# Mutating a nanobody against cytochrome c oxidase assembly factor 6

The target is the cytochrome c oxidase assembly factor 6 homolog from Coemansia.

Target sequence: MSEKTPIPSREERQQCHLARDAYLACLDKSGIDDPSKAGAACDGLRQKVFGTCPESWATYFLQLRAMQKKKERDMEQTAKRLGH

Starting nanobody (numbered sequentially, not by an antibody scheme): QVQLVESGGGSVQAGGSLRLSCAASGNTFLLTIMGWFRQGPGKEREGVASINTYSGSTYYTDSVKGRFTISQDNAKNTIYLQMNSLKPEDTAMYFCAGAEGPYIDPGDDESYDYWGRGTQVTVSS

Predicted complex (target, then binder):
Amino acid sequence: MSEKTPIPSREERQQCHLARDAYLACLDKSGIDDPSKAGAACDGLRQKVFGTCPESWATYFLQLRAMQKKKERDMEQTAKRLGH
Amino acid sequence: QVQLVESGGGSVQAGGSLRLSCAASGNTFLLTIMGWFRQGPGKEREGVASINTYSGSTYYTDSVKGRFTISQDNAKNTIYLQMNSLKPEDTAMYFCAGAEGPYIDPGDDESYDYWGRGTQVTVSS
């Protein structure tokens, strides 16, 4: 059995969130919706996230972003069909 | 960054009701939990109620169960606290709080990352 990972301190979470935000900004600037298909783009920032955040937290934030990007694409498709 | 703004505080007589609102702005898709804390005169800040913004699961501290109801409007990134049957001991500054991440203890203020400025609730006997 793996030992349960404690919740990071507020300071540790702040550092994790800073690293996360830099990586997400890089993905956005590069037009990448799905980081698993990004190739080498933003690799250094990705490494920083997984080195600063617990792995489950990093994975969770990327899942939330993927859900948000899908929502945005769906809204864009609806707007296109309505406003031709 | 997420910004939280509370509203709806005020003064009421014991037995009365108030409804608090907290609007979130910024990268709100990252918020897993939003909730309310309160701090009465000379007391430590305590968790009151929270809601998981994705699952809708709620938490209430024992002293407010059956009297307070937390709810959300996802389209507006807003949560509400309906406070009924108010007692003088509910007098406090009420703070909206938000947390990011998969592991959040809903009653523990250390788990929350963002805080509003607070709105005063005063209940006179």
């Amino acid at each position: 059995m793996s030992e349960k990972t404690p919740i990071p301190s507020r300071e540790e979470r702040q550092q994790c969130h800073l690293a996360r935000d830099a990586y997400l900004a890089c993905l956005d600037k590069s037009g990448i919706d799905d980081p698993s298909k990004a190739g080498a783009a933003c690799d250094g920032l990705r490494q920083k996230v997984f080195g600063t955040c617990p792995e489950s937290w990093a994975t969770y934030f990327l899942q939330l972003r993927a859900m948000q990007k899908k929502k945005e694409r769906d809204m864009e498709q609806t707007a296109k069909r309505l406003g031709h | 960054q997420v910004q939280l703004v509370e509203s709806g505080g005020g003064s009421v007589q014991a037995g009365g009701s108030l409804r608090l609102s907290c609007a979130a702005s910024g990268n709100t898709f990252l918020l897993t939990i939003m909730g309310w804390f309160r701090q009465g005169p000379g007391k430590e800040r305590e968790g009151v109620a929270s809601i998981n913004t994705y699952s809708g699961s709620t938490y209430y501290t024992d002293s407010v169960k059956g009297r307070f109801t937390i709810s959300q409007d996802n389209a507006k990134n807003t949560i509400y606290l309906q406070m009924n049957s108010l007692k003088p001991e509910d007098t406090a500054m009420y703070f909206c709080a938000g947390a990011e991440g998969p592991y959040i203890d809903p009653g523990d203020d250390e788990s929350y990352d963002y805080w509003g400025r607070g709105t005063q609730v005063t209940v006179s006997s």

All structures and binding effects described here are computed, not measured.

## Mutant 1: T32R and D105Y

What happens when the starting nanobody takes T32R in CDR1 and D105Y in CDR3?

Result: The pair is predicted to be very harmful. In the starting design, Thr32 hydrogen-bonds to target Tyr60 and Asp105 only grazes target Ile7. Both replacements are bulkier, but the mutant cannot be placed reliably on the target, so the cause is unclear. The starting design remains the template, the best design so far.

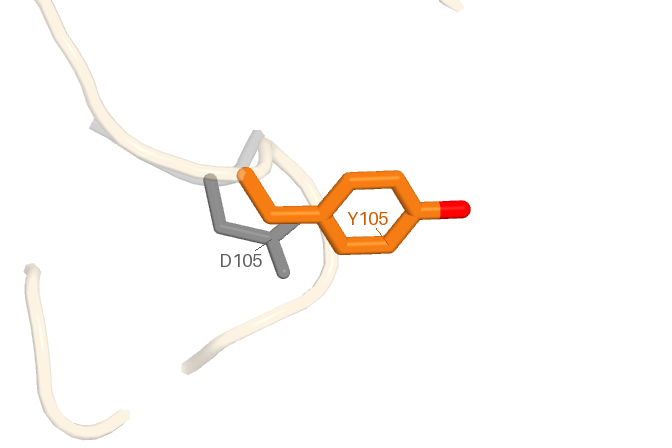
D105Y laid onto the template's pose, with the old side chain gray and the new one orange; target residues, blue in these close-ups, are too distant to appear. Here and below, any dashes link polar atoms that lie close in one sampled model; the text goes by what most predictions agree on, which may be fewer bonds.

## Mutant 2: F29Y and G101E

How does the template respond to F29Y in CDR1 with G101E in CDR3?

Result: The mutant is inferior by the score and is dropped. Tyr29 lies against target Leu64, Arg65 and Gln68, just as Phe29 does. Glu101 replaces a barely engaged glycine, packs against target Arg13, Trp57 and Phe61, and hydrogen-bonds to His17. However, binder Pro102, Asp109 and Asp113 each lose a contact, suggesting that the added side chain displaces the loop.

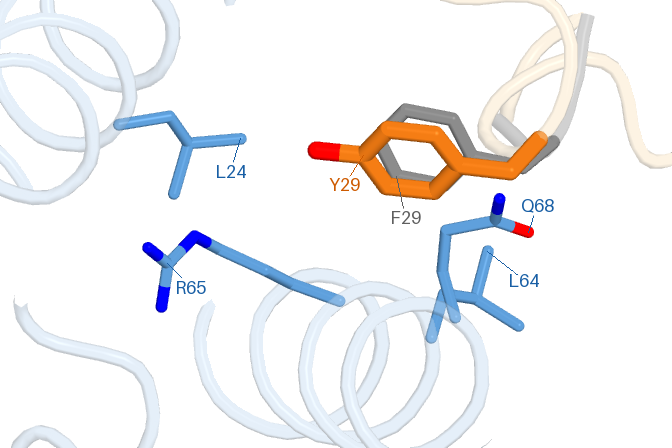
F29Y with target Leu24, Leu64, Arg65 and Gln68.

## Mutant 3: E100N and S111P

What do E100N and S111P, both in CDR3, do to predicted binding?

Result: They are expected to reduce affinity sharply, and neither is kept. Glu100 forms a salt bridge with target Arg20 and packs against His17 and Phe61. The shorter, neutral Asn100 hydrogen-bonds to His17 and Arg20 but loses both the charge pairing and the packing. Pro111's firmer contact with target Ile7 apparently cannot compensate.

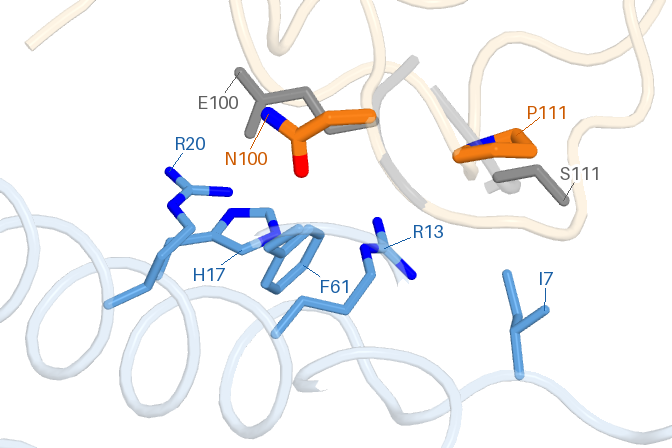
E100N and S111P with target Ile7, Arg13, His17, Arg20 and Phe61.

## Mutant 4: Y103F and Y112G

How does CDR3 fare when its tyrosines are changed by Y103F and Y112G?

Result: This mutant is far inferior by the score and is discarded. No dependable complex is modelled, although Tyr103 only brushes target Ile7, Ser56 and Trp57, and Tyr112 only brushes Arg10 and Arg13. Such light contacts do not explain the outcome; glycine may loosen the loop.

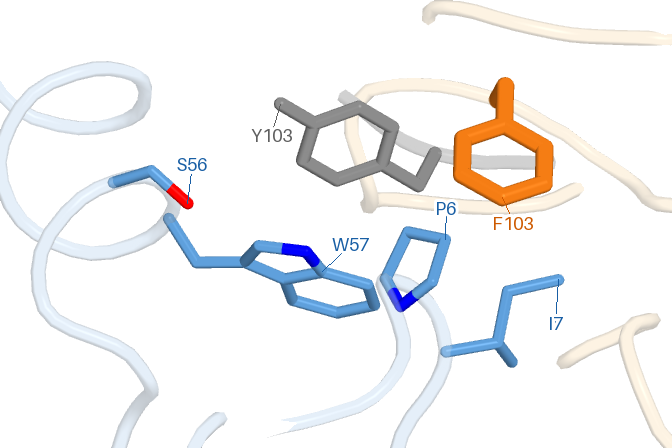
Y103F with target Pro6, Ile7, Ser56 and Trp57.

## Mutant 5: P102A and Y103L

What follows from the adjacent CDR3 mutations P102A and Y103L?

Result: A large drop in affinity is expected, so the template stands. Pro102 rests against target Trp57 and Tyr60, and proline rings stack well on aromatic faces. Alanine offers less surface and less rigidity, a plausible cause, though Leu103 may contribute and the mutant's position is uncertain.

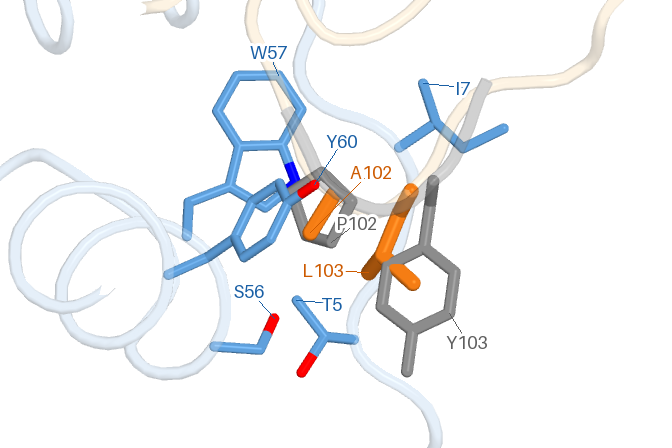
P102A and Y103L with target Thr5, Ile7, Ser56, Trp57 and Tyr60.

## Mutant 6: E110K and Y112D

What is the effect of rearranging CDR3's charges with E110K and Y112D?

Result: The change is predicted to be severely harmful and is not adopted. Glu110 forms a salt bridge with target Arg10, and its backbone hydrogen-bonds to Arg13. Lysine would bring positive charge to these arginines, while Asp112 removes a lightly engaged ring. Repulsion is a reasonable inference, but there is no trustworthy pose to check.

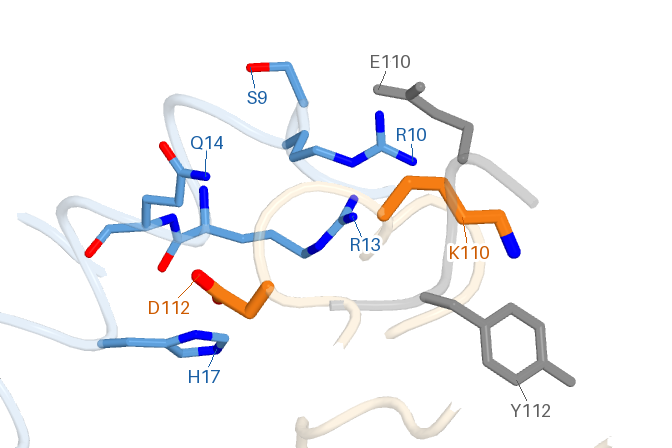
E110K and Y112D laid onto the template's pose, with target Ser9, Arg10, Arg13, Gln14 and His17.

## Mutant 7: F29Q and P102V

How do F29Q in CDR1 and P102V in CDR3 compare with the template?

Result: The mutant is much inferior by the score and is set aside. It gives up two rings at once: Phe29, which covers target Leu64, Arg65 and Gln68, and Pro102, which meets Trp57 and Tyr60. Polar glutamine and branched valine may be poor substitutes, but no reliable arrangement emerges to separate their effects.

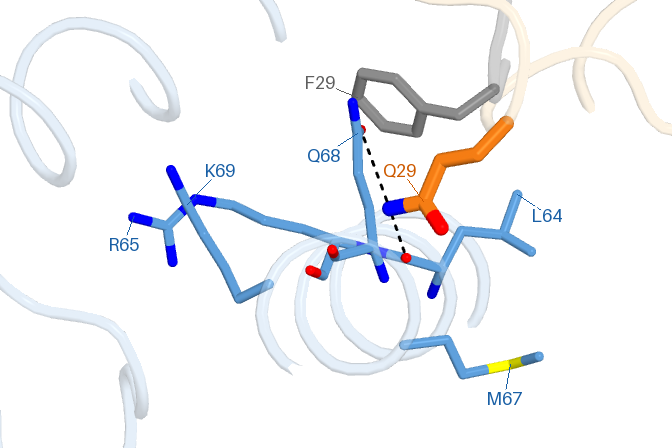
F29Q with target Leu64, Arg65, Met67, Gln68 and Lys69.

## Mutant 8: Y103D and I104V

What comes of shortening two CDR3 side chains with Y103D and I104V?

Result: The pair is expected to enhance affinity, and this mutant becomes the template. Where Tyr103 makes only glancing contact, Asp103 packs against target Ile7 and Trp57 and hydrogen-bonds to Trp57. Binder Thr32 also gains packing on target Tyr60. Neither isoleucine nor valine at 104 holds a steady contact, so Asp103 is the more visible contributor, although an effect through loop shape remains possible.

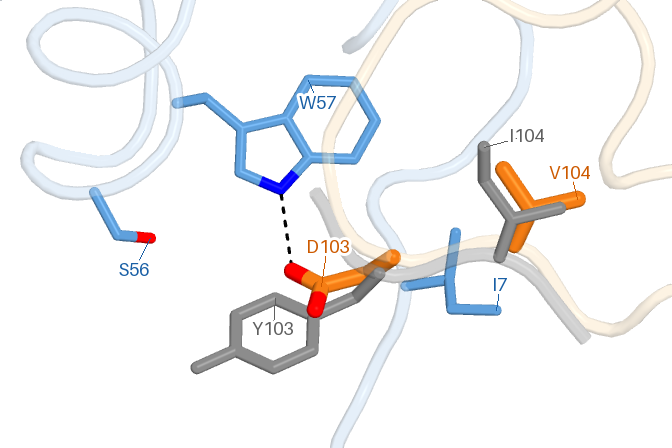
Y103D and I104V with target Ile7, Ser56 and Trp57.

## Mutant 9: T32R and D109P

What happens when this template receives T32R in CDR1 and D109P in CDR3?

Result: The mutant is superior by the score, and both mutations are carried forward. Arg32 gives up threonine's hydrogen bond to target Tyr60, but its long side chain lies against both Tyr60 and Leu64. Pro109 drops a faint contact with target Arg10 and may stiffen the loop.

Binder Leu30 now reaches target Leu64, Tyr54 packs against Tyr60, and Tyr112's backbone bonds to Arg13, while Asp103 loses its hold on Trp57. T32R also appears in mutant 1, so its value may depend on the surrounding sequence.

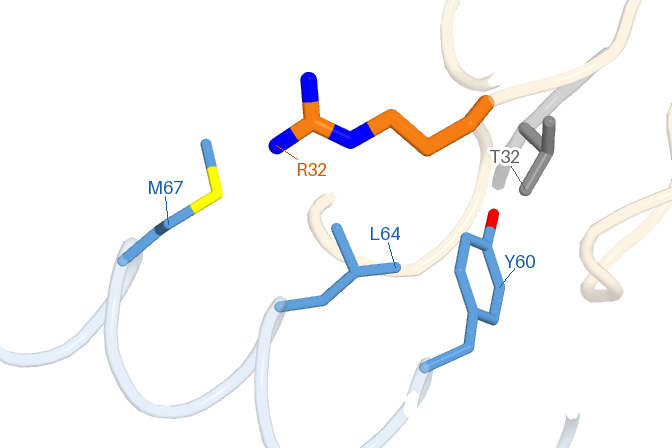
T32R with target Tyr60, Leu64 and Met67.

## Mutant 10: P102L and S111T

How does the template respond to P102L and S111T in CDR3?

Result: These mutations are predicted to be strongly harmful and are dropped. Ser111 barely reaches target Ile7 and Arg13, whereas Pro102 sits against Trp57 and Tyr60. Like the alanine and valine mutants at 102, this one has no convincing pose. That suggests proline's shape matters more than hydrophobicity alone, though each test includes a second mutation.

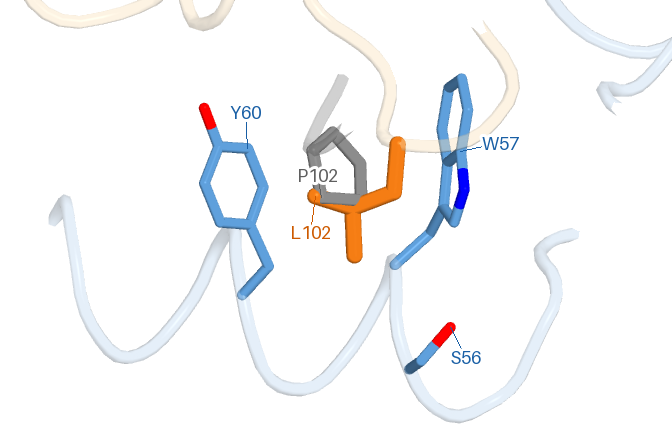
P102L laid onto the template's pose, with target Ser56, Trp57 and Tyr60.

## Mutant 11: Y54T and Y112E

What do Y54T in CDR2 and Y112E in CDR3 bring?

Result: They are expected to reduce affinity greatly, leaving the template unchanged. Tyr54 packs against target Tyr60, but the small Thr54 makes no lasting contact. At 112, the backbone hydrogen bond moves from target Arg13 to Arg10, and the new acid forms no salt bridge. Binder Leu30 and Arg32 both leave target Leu64, hinting that Tyr54 supports that patch.

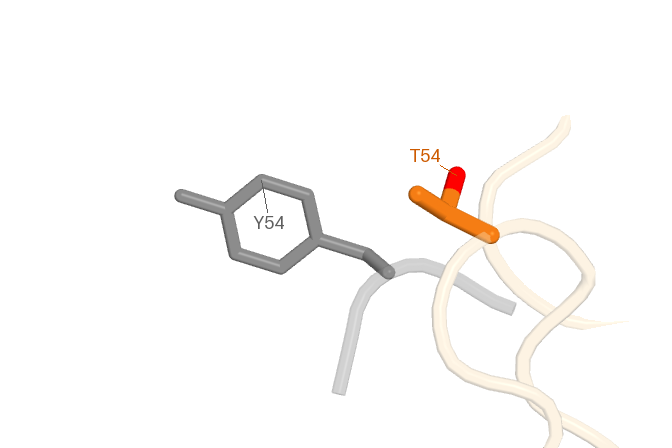
Y54T with the old binder laid onto the new pose; no target residue is near enough to be drawn.

## Mutant 12: F29M and G101W

What is the outcome of F29M in CDR1 together with G101W in CDR3?

Result: By the score, the mutant is far inferior, and it is not retained. Of Phe29's three target partners, Met29 keeps only Gln68. Trp101 packs against target Ile7 and Trp57 but loses the backbone hydrogen bond that Gly101 makes to Tyr60 in this template. The nanobody shifts, and its Leu30 and Arg32 come away from target Leu64. As with Glu101, there may be too little room for a side chain.

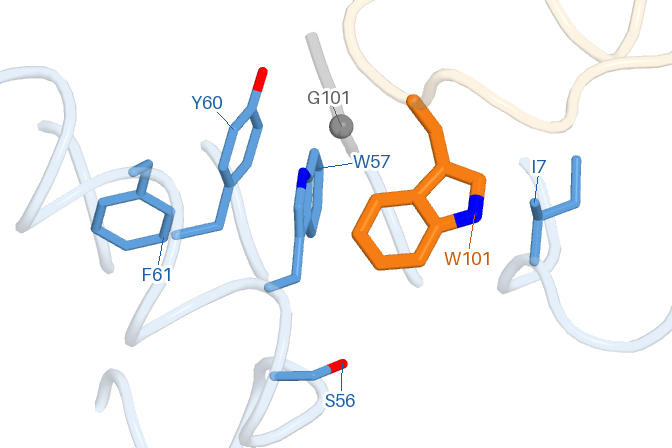
G101W with target Ile7, Ser56, Trp57, Tyr60 and Phe61.

## Mutant 13: F29R and E100N

How does the nanobody fare with F29R in CDR1 and E100N in CDR3?

Result: The combination is predicted to be highly harmful and is rejected. Arginine replaces a ring that lies against target Arg65, and asparagine removes Glu100's salt bridge to target Arg20. Both make the binder more positive opposite a basic surface. This probably counts against it, although the modelled complex is too uncertain to show how.

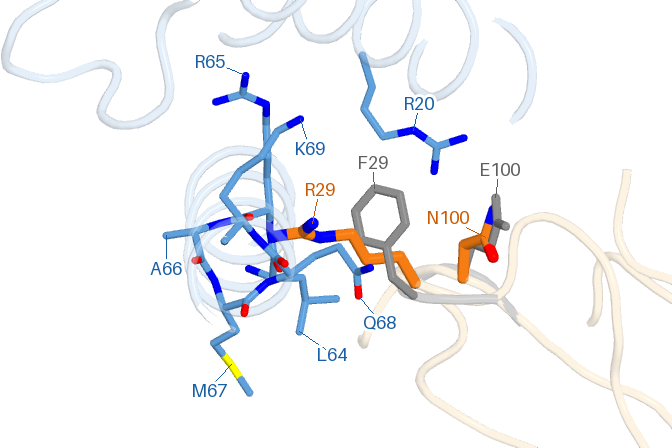
F29R and E100N laid onto the template's pose, with target residues including Arg20, Leu64, Arg65 and Gln68.

## Mutant 14: F29Y and D105Y

What happens when F29Y in CDR1 and D105Y in CDR3 add two tyrosines?

Result: The pair is predicted to be helpful, making this the new template. Tyr29 preserves the packing on target Leu64, Arg65 and Gln68. Asp105 only skims target Ile7, whereas Tyr105 packs against it and hydrogen-bonds to its backbone, uniting a nonpolar ring with a polar group. That new contact is the likelier source of the gain, but neither mutation is tested alone. Both appear with other partners in inferior mutants 1 and 2, so context matters.

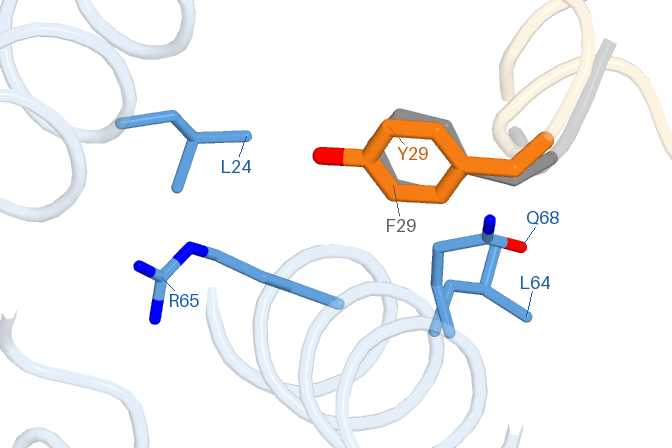
F29Y with target Leu24, Leu64, Arg65 and Gln68.

## Mutant 15: E100D and S111D

What is the effect of the CDR3 aspartates E100D and S111D?

Result: Affinity is expected to fall steeply, and neither is kept. Asp100 retains the salt bridge to target Arg20, but its backbone hydrogen bond moves from His17 to Arg13. Asp111, like serine, scarcely contacts target Arg13. Binder Tyr54 loses target Tyr60 and Gln63, and Leu30 loses Leu64. The shorter acid at 100 may pull the nanobody out of position, so charge alone seems insufficient.

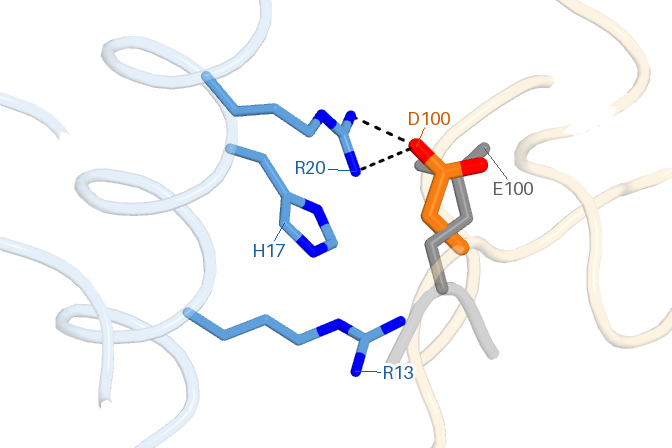
E100D with target Arg13, His17 and Arg20.

## Mutant 16: Y29Q and Y54M

How do Y29Q in CDR1 and Y54M in CDR2 affect the design?

Result: The mutant is greatly inferior by the score, so both tyrosines stay. Gln29 only grazes target Leu64 and Gln68. Tyr54 packs against target Tyr60 and Leu64 and hydrogen-bonds to Gln63, whereas Met54 makes only faint contacts. Binder Leu30 and Arg32 also lose target Leu64. Flexible chains apparently cover this helix less well than flat rings.

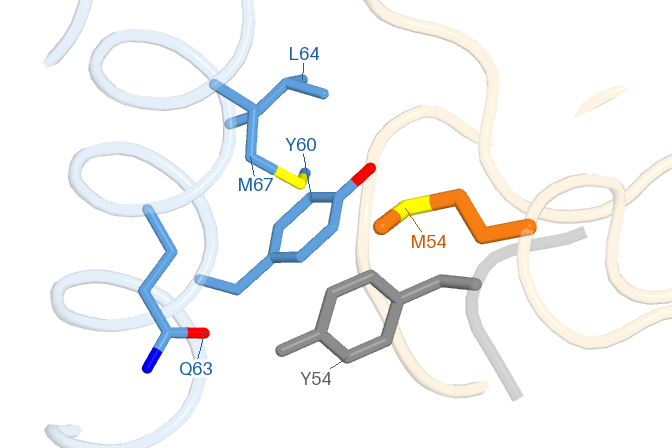
Y54M with target Tyr60, Gln63, Leu64 and Met67.

## Mutant 17: Y105F and D113Q

What follows from Y105F and D113Q in CDR3?

Result: These are predicted to be very harmful, and the template is retained. Phenylalanine lacks the hydroxyl that presumably bonds Tyr105 to the backbone of target Ile7, and neutral glutamine cannot reproduce Asp113's salt bridge with target Arg13. Either loss could matter; without a reliable pose, they cannot be told apart.

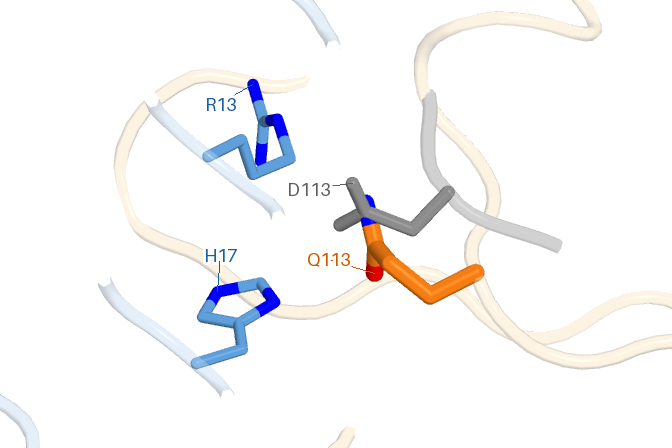
D113Q with target Arg13 and His17.

## Mutant 18: Y29H and Y105W

What comes of exchanging rings with Y29H in CDR1 and Y105W in CDR3?

Result: The exchange is expected to reduce affinity substantially and is not adopted. Histidine offers a smaller, more polar ring to target Leu64, Arg65 and Gln68, while tryptophan brings more bulk and no hydroxyl to Ile7. The mutant finds no credible placement, suggesting that aromatic character alone is not enough at one or both sites.

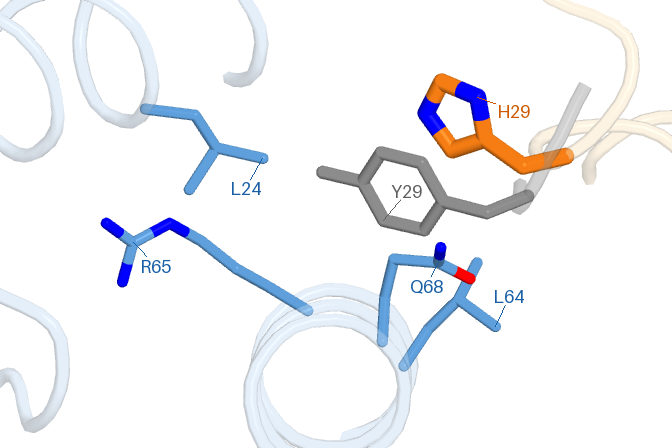
Y29H with target Leu24, Leu64, Arg65 and Gln68.

## The best design and what the target wants

Mutant 14 is the best design, carrying F29Y, T32R, Y103D, I104V, D105Y and D109P. It is far superior to the start by the score, and its interface is predicted with confidence.

Final sequence: QVQLVESGGGSVQAGGSLRLSCAASGNTYLLRIMGWFRQGPGKEREGVASINTYSGSTYYTDSVKGRFTISQDNAKNTIYLQMNSLKPEDTAMYFCAGAEGPDVYPGDPESYDYWGRGTQVTVSS

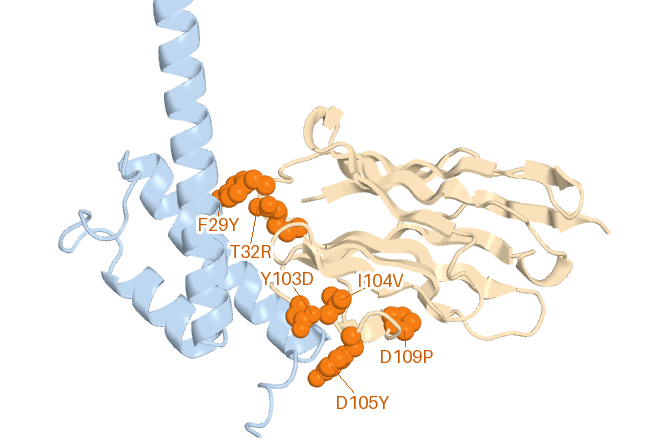
The whole final complex, with the target pale blue, the binder pale orange and side chains that differ from the start as orange spheres.

The predictions favor broad packing around target Leu64. Tyrosine or phenylalanine suits binder position 29, and tyrosine suits 54, where it also bonds to target Gln63. Binder Leu30 and the long Arg32 complete this patch.

In CDR3, they favor Gly101 and Pro102 beside target Trp57 and Tyr60, and Tyr105 against Ile7. Three binder acids meet the target's arginines: Glu100 pairs with Arg20, Glu110 with Arg10, and Asp113 with Arg13. Binder Tyr112 adds a backbone bond to Arg13. Asp103, Val104 and Pro109 make no steady contact in the final model, so any benefit is probably indirect.

The predictions argue against bulk at 101, replacing Pro102 or Tyr112, smaller or flexible substitutes for the rings at 29 and 54, and shortening Glu100 or removing any of the three paired charges. Because every mutant carries two mutations, each single-position preference remains an inference.